# Mutational analysis of a minibinder against a peptidase S26 domain-containing protein

The target was a peptidase S26 domain-containing protein from Actinomycetota.

Target sequence: MSLFGIFGRVIVEGTSMQPTYNPLDWLLVHYGFFGKKYLFLRLGDVVVIEREKQPGVFYIKRIAEIALDTNGKKSYYVRSDNEAGTDSRTWGYLDESEIVANVIGRIKRN

Starting binder sequence: SDDADAFLNPSPAEVERTRQEHIQRIRKKQTAYARKELEKAKKVGGAALKKAEAELEKAKNVTKDEYDVPPMPRPKTPEQLLALLEAFLENN

The predicted pose of the binder on its target:
């Protein structure tokens, strides 16, 4: 495991998080340690997700609800900041394994 | 350093290459997923089979407009990580 790869950057290409994040924004992201074990997620956090049914596809969404299933496992209801975006209104709750990273914020780009 | 600067400031051509590589990865993964679903649908036949065939064709033709972010290379050195963090701090 590379300690330097627990952070990264992504470049926004979609519009689903407008007006918060716009296409071509560069964002610092935190992937967590040890397979996301230390990824601390809270209500209102912006996250990168990869849905199980859409492998390889990454979205940016905001955590609107954190729920527990009958086994005490966390699941997440996510929303686009853009009303037109697709989110948990269509997908339902996401499993915690579908949360890839926490978005920290925008970075300076040239 | 020049290495850290190149990491943080990829050329437009490098960004486009990364985007195209990401689209190819999506096509590969979506196609593999759709092929597995097609094998299940063959056992059922009928409308399920036709739907699975259509989904496979859709997966083969995935375009760049189906994602919010492409992945970018992660830092591999302390210098690259510092450059990334400094860019964040300068903007915040």
């Amino acid at each position: 495991m590379s300690l330097f790869g627990i952070f990264g950057r992504v470049i926004v290409e979609g519009t689903s998080m407008q007006p918060t994040y716009n296409p071509l924004d560069w964002l610092l992201v935190h992937y967590g340690f040890f397979g996301k074990k230390y990824l601390f997620l809270r209500l209102g956090d912006v996250v990168v997700i990869e849905r199980e049914k859409q492998p390889g596809v990454f979205y940016i969404k905001r955590i609107a609800e954190i729920a527990l299933d009958t086994n005490g496992k966390k699941s997440y209801y996510v929303r686009s900041d853009n009303e037109a975006g697709t989110d948990s209104r269509t997908w339902g709750y996401l499993d915690e394994s579908e949360i890839v990273a926490n978005v920290i914020g925008r970075i300076k780009r040239n | 350093s020049d290495d850290a600067d190149a990491f943080l400031n990829p050329s437009p051509a490098e960004v486009e290459r990364t985007r195209q590589e990401h689209i190819q990865r999506i096509r590969k993964k979506q196609t593999a997923y759709a092929r597995k679903e097609l094998e299940k649908a063959k056992k059922v036949g009928g409308a399920a089979l036709k739907k699975a065939e259509a989904e496979l064709e859709k997966a083969k033709n995935v375009t760049k407009d189906e994602y919010d972010v492409p992945p970018m290379p992660r830092p591999k050195t302390p210098e690259q990580l510092l450059a990334l963090l400094e860019a964040f701090l300068e903007n915040n």

All structures and effects on binding described here were computed by structure prediction, and none was measured in the laboratory.

## Round 1: R74→V

Binder loop residue R74 lay against target G5 and Y31 and hydrogen-bonded to the G5 backbone. Its mutation to valine was predicted to be neutral, and the starting design remained the running best. V74 reached only G5, and binder L8 lost its hydrogen bond to target R9, losses that this background apparently tolerated.

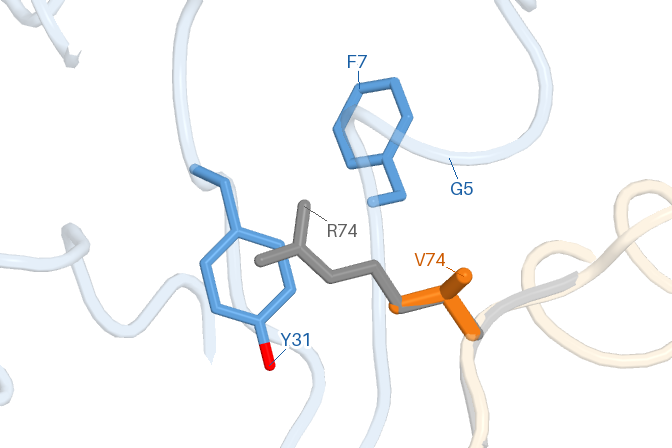
R74→V beside target G5, F7 and Y31, with the old side chain in gray, the new one in orange and target residues in blue. Throughout, dashed lines are the polar contacts of just the one model drawn; only those that persist from model to model count as bonds in the text.

## Round 2: V69→F/P75→A

Binder strand residue V69 contacted target V10, V12, F58 and I60 and paired with the F58 backbone, while loop residue P75 touched target F4. Predicted binding was weaker. F69 lost the backbone pairing, although A75 gained backbone bonds to target G5 and F7. The bulkier ring may have displaced the strand, but neither mutation was tested alone.

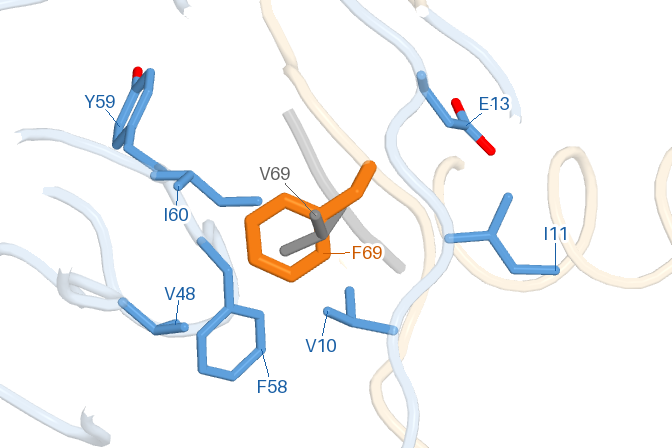
V69→F among target V10, V48, F58, Y59 and I60.

## Round 3: Q30→E

Q30, in binder helix 2, rested on target P55. Glutamate here was expected to reduce affinity. E30 made no persistent target contact, possibly because a charged group is costly to bury against a nonpolar proline ring.

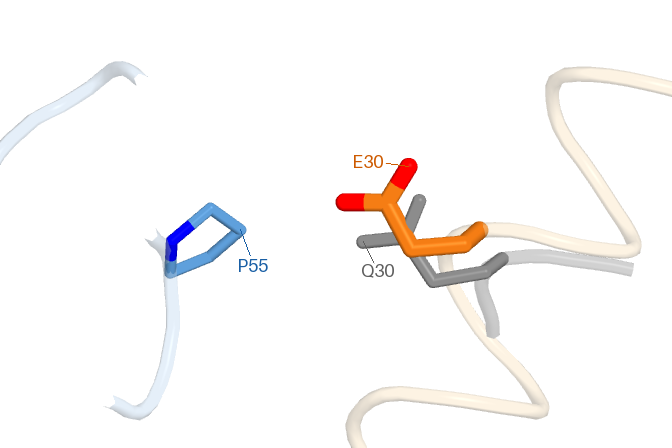
Q30→E and target P55, with the earlier binder superimposed on the variant's pose.

## Round 4: L8→Q/I26→E

L8 in binder helix 1 made a backbone hydrogen bond to target R9, and I26 in helix 2 covered target G56 and V57. The pair was predicted to be strongly deleterious. The variant could not be placed reliably on the target. Charge at the nonpolar I26 contact is a plausible cause, though L8→Q may have contributed.

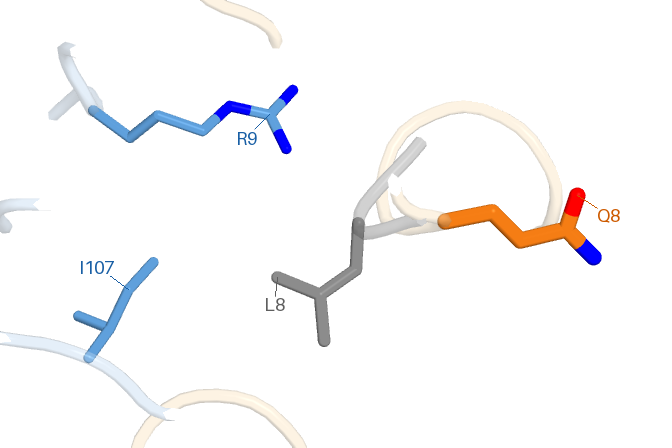
L8→Q near target R9 and I107, with the variant superimposed on the earlier pose.

## Round 5: F88→A/N92→Q

F88 in binder helix 4 contacted target L28, I104, G105 and I107, and the terminal N92 hydrogen-bonded to the backbone of target R106. Predicted binding was essentially unchanged, and the starting design was retained. A88 touched only L28 and Q92 had no lasting partner, suggesting that the lost contacts were dispensable here.

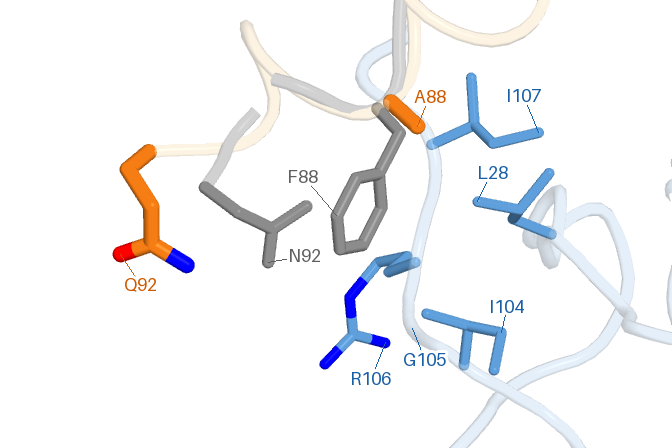
F88→A/N92→Q with target L28, I104, G105, R106 and I107.

## Round 6: H22→F/E66→D

H22 in binder helix 2 lay against target F58, while loop residue E66 only grazed target V57 and Y59. These mutations were predicted to stabilize the complex, and the variant became the running best. Both new residues kept the same partners. A less polar ring probably suited F58 better, although the effect of D66 was not separated.

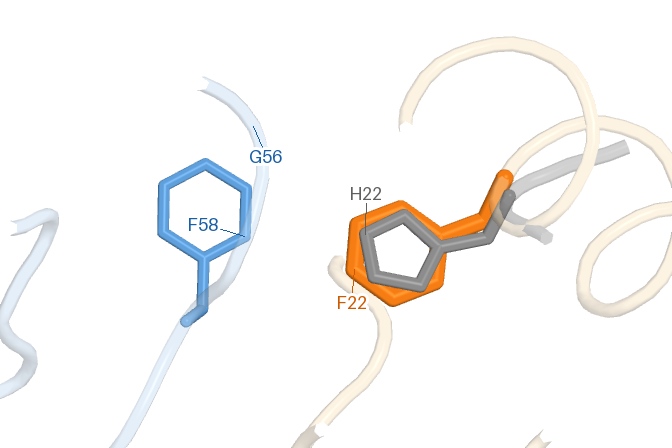
H22→F beside target G56 and F58.

## Round 7: Y33→R/V69→I

Y33 in binder helix 2 contacted target K53 and P55, and V69 held the binder strand against target V10, V12, F58 and I60. Relative to the new running best, predicted binding was reduced. The binder adopted a different pose, with R33 disengaged and I69 against target F33 and Y38. Either the lost aromatic contact or the larger strand residue could have disfavored the original arrangement.

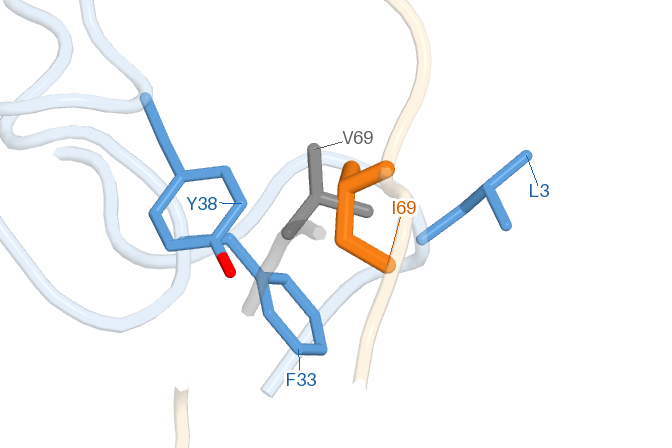
V69→I with target L3, F33 and Y38, the earlier binder superimposed on the variant's pose.

## Round 8: L84→E

L84 in binder helix 4 sat against target G8, R9 and L28. The mutation was predicted to destabilize the complex. E84 found no steady partner, the pose shifted, and binder F22 separated from target F58. Despite the nearby arginine, this site appeared to prefer a hydrophobic side chain.

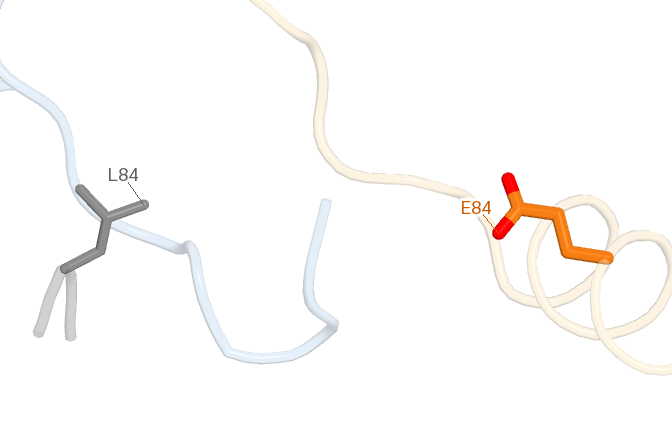
L84→E, with the earlier binder superimposed on the variant's pose.

## Round 9: R74→I

Binder R74 still contacted target Y31 and hydrogen-bonded to the backbone of target G5. With isoleucine, predicted binding was much weaker, and no reliable pose emerged. Loss of arginine alone did not explain this, since valine had been tolerated in round 1. Side-chain shape or the changed background may have mattered.

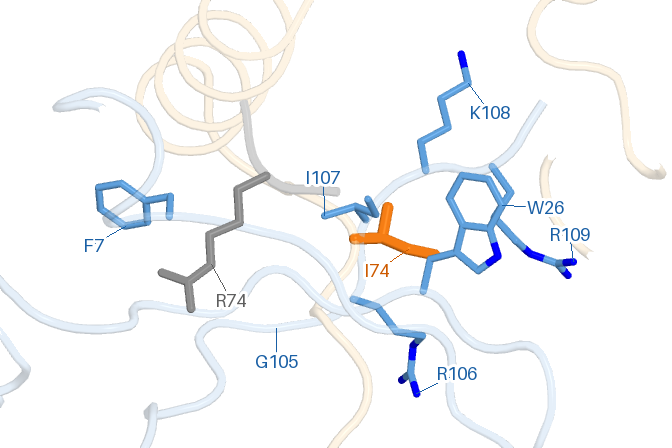
R74→I with target F7, W26 and G105 to R109, the variant superimposed on the earlier pose.

## Round 10: A87→L

A87 in binder helix 4 formed a backbone hydrogen bond with target K108. Leucine was predicted to be neutral and was not carried forward. L87 reached target W26 and I107, but binder N91 lost its bond to the backbone of target R106, so gain and loss may have cancelled.

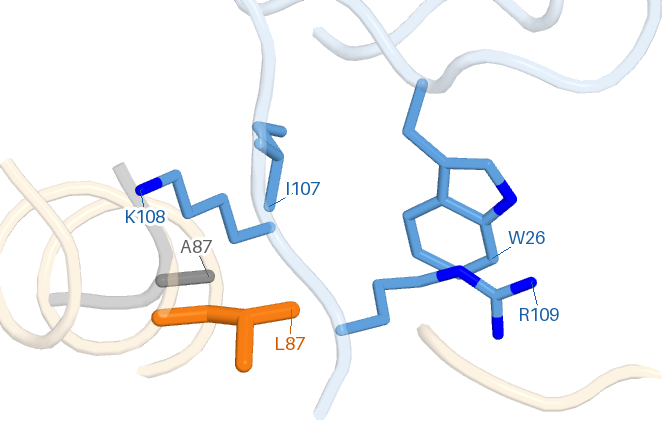
A87→L beside target W26, I107, K108 and R109.

## Round 11: Y33→R/P75→A

Binder Y33 touched target K53 and P55, while binder P75 contacted target F4 and F7 and the G5 backbone. The combination was expected to reduce affinity sharply. The binder lay in a different pose, where R33 had no stable contact and A75 merely brushed target I104. Each mutation had appeared in another unfavorable pair, suggesting a role for the original rings without isolating either.

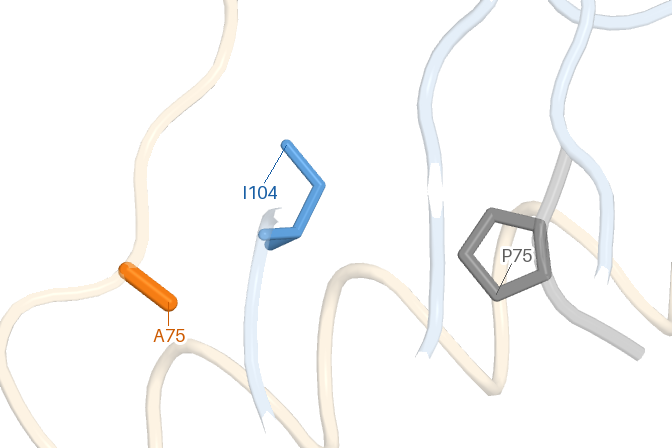
P75→A and target I104, with the earlier binder superimposed on the variant's pose.

## Round 12: N9→E/K29→R

Binder loop residue N9 had no persistent contact in the running best, and K29 in helix 2 leaned on target P55. Predicted binding was greatly reduced. No dependable pose was obtained, and the earlier contacts did not explain so large an effect.

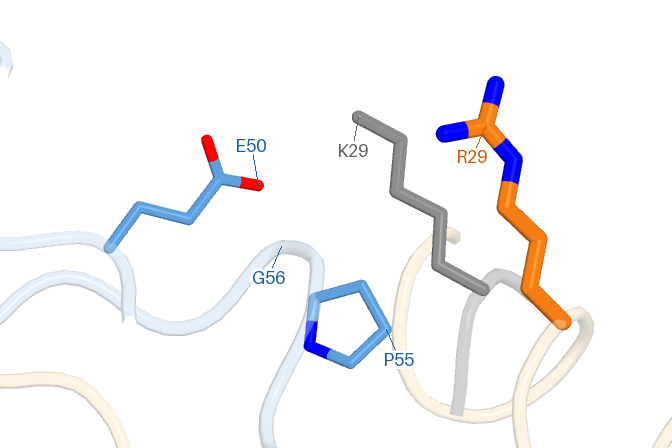
K29→R near target E50, P55 and G56, with the variant superimposed on the earlier pose.

## Round 13: D68→S

Binder loop residue D68 made backbone bonds with target E13, G14 and F58. It also touched target Y59, hydrogen-bonded to S16 and the I60 backbone, and formed a salt bridge with K61. Serine was predicted to be beneficial and joined the running best.

S68 kept only the E13 backbone bond, but binder P70 gained backbone pairing with target I11, and binder V69 reached Y59. A small, uncharged residue may have let the adjoining strand settle more closely, outweighing the lost polar contacts.

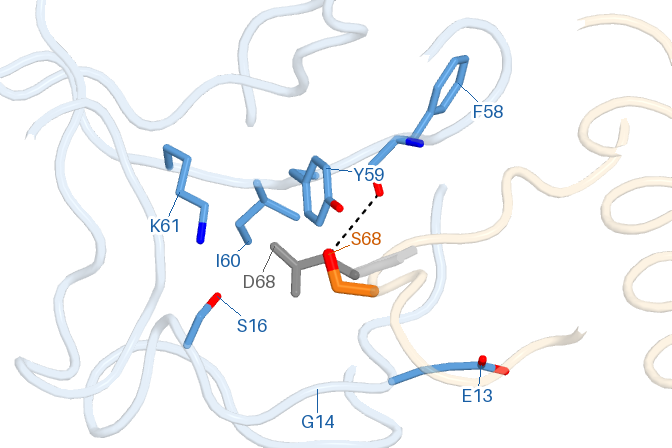
D68→S among target E13, G14, S16 and F58 to K61.

## Round 14: P73→D/F88→L

Binder loop residue P73 lightly touched target R9, and binder F88 covered target L28, I104, G105 and I107. The pair was predicted to destabilize the complex severely. L88 retained those partners and D73 gained a backbone bond and salt bridge with R9, but binder L8 and P70 lost their bonds to target R9 and I11, respectively. Because alanine had been tolerated at position 88, loss of proline's rigidity seemed the likelier cause, though this was untested.

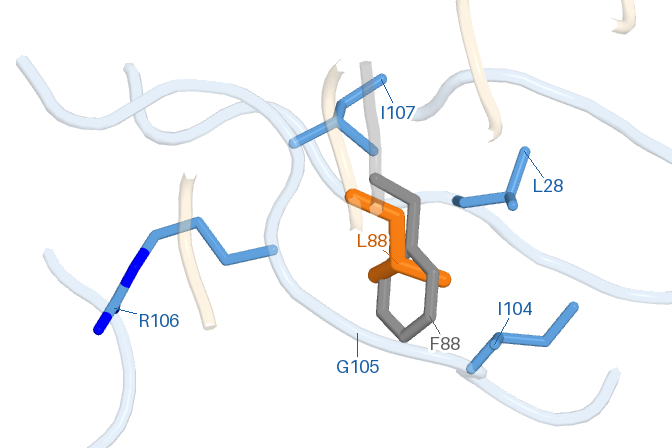
F88→L with target L28 and I104 to I107.

## Round 15: K64→N/R74→V

Binder loop residue K64 had no regular target partner, whereas R74 contacted target M1, G5 and Y31 and bonded to the G5 backbone. Predicted binding was far weaker. N64 remained unengaged, and V74 only skimmed target F7. Together with rounds 1 and 9, this suggested that R74 mattered more in the later backgrounds, although an effect of N64 could not be excluded.

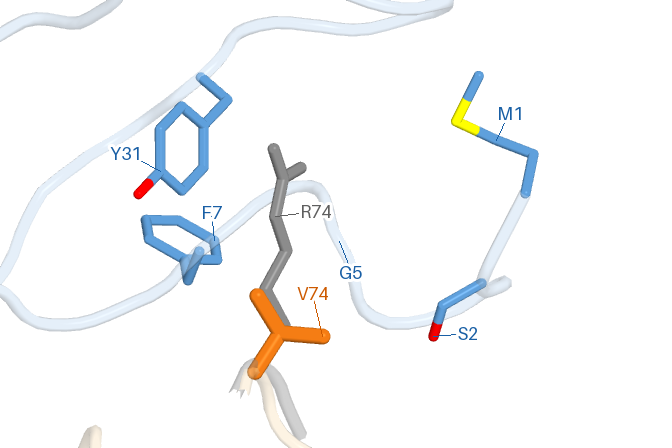
R74→V with target M1, S2, G5, F7 and Y31.

## Round 16: P70→F

Binder strand residue P70 lay against target I11 and E13 and paired with the I11 backbone. Phenylalanine was expected to enhance affinity greatly, and the variant became the running best. F70 kept the same contacts, while binder N9, Y67 and S68 gained hydrogen bonds to target N110, E13 and G14, respectively. Unlike proline, phenylalanine has a backbone NH and readily adopts strand geometry, which probably favored pairing with the target strand.

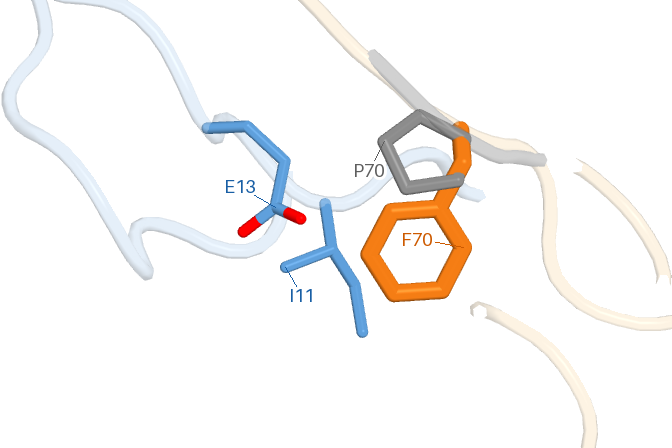
P70→F beside target I11 and E13.

## Final design and target preferences

The best design overall carried H22→F/E66→D/D68→S/P70→F. Its interface was modelled with confidence, and its predicted binding was much stronger than that of the starting design.

Final binder sequence: SDDADAFLNPSPAEVERTRQEFIQRIRKKQTAYARKELEKAKKVGGAALKKAEAELEKAKNVTKDDYSVFPMPRPKTPEQLLALLEAFLENN

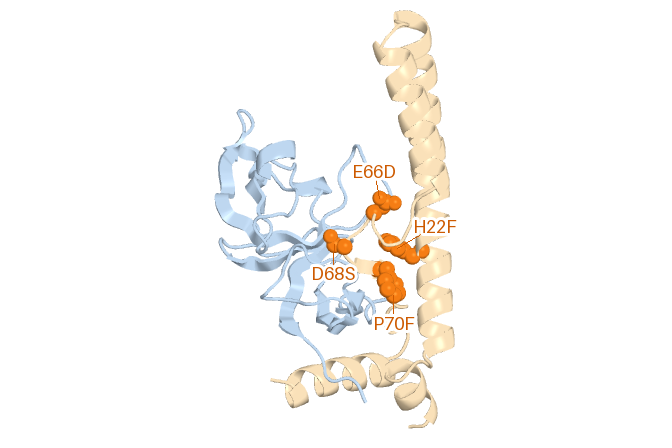
The final complex, with the target in pale blue, the binder in pale orange and side chains that differ from the start as orange spheres.

The predictions favored a binder segment at positions 68 to 72 that paired its backbone with target R9, I11, E13, G14 and F58. The preferred residues were a small, neutral serine at 68, valine at 69 and a strand-compatible phenylalanine at 70, with single mutations supporting the choices at 68 and 70.

Around this segment, the predictions favored nonpolar packing by binder F22 and I26 on target G56 to F58, and by binder L84 near target L28. They also favored keeping binder Q30 uncharged and Y33 aromatic near target P55, and the long R74 side chain near target G5 and Y31. The evidence for positions 22, 26, 33 and 69 came only from paired mutations.

The predictions argued against glutamate at binder positions 30 and 84 and, in the later backgrounds, against β-branched residues at 74. Less certainly, they disfavored charge at 26, arginine at 33, added bulk at 69 and replacement of the loop prolines at 73 and 75.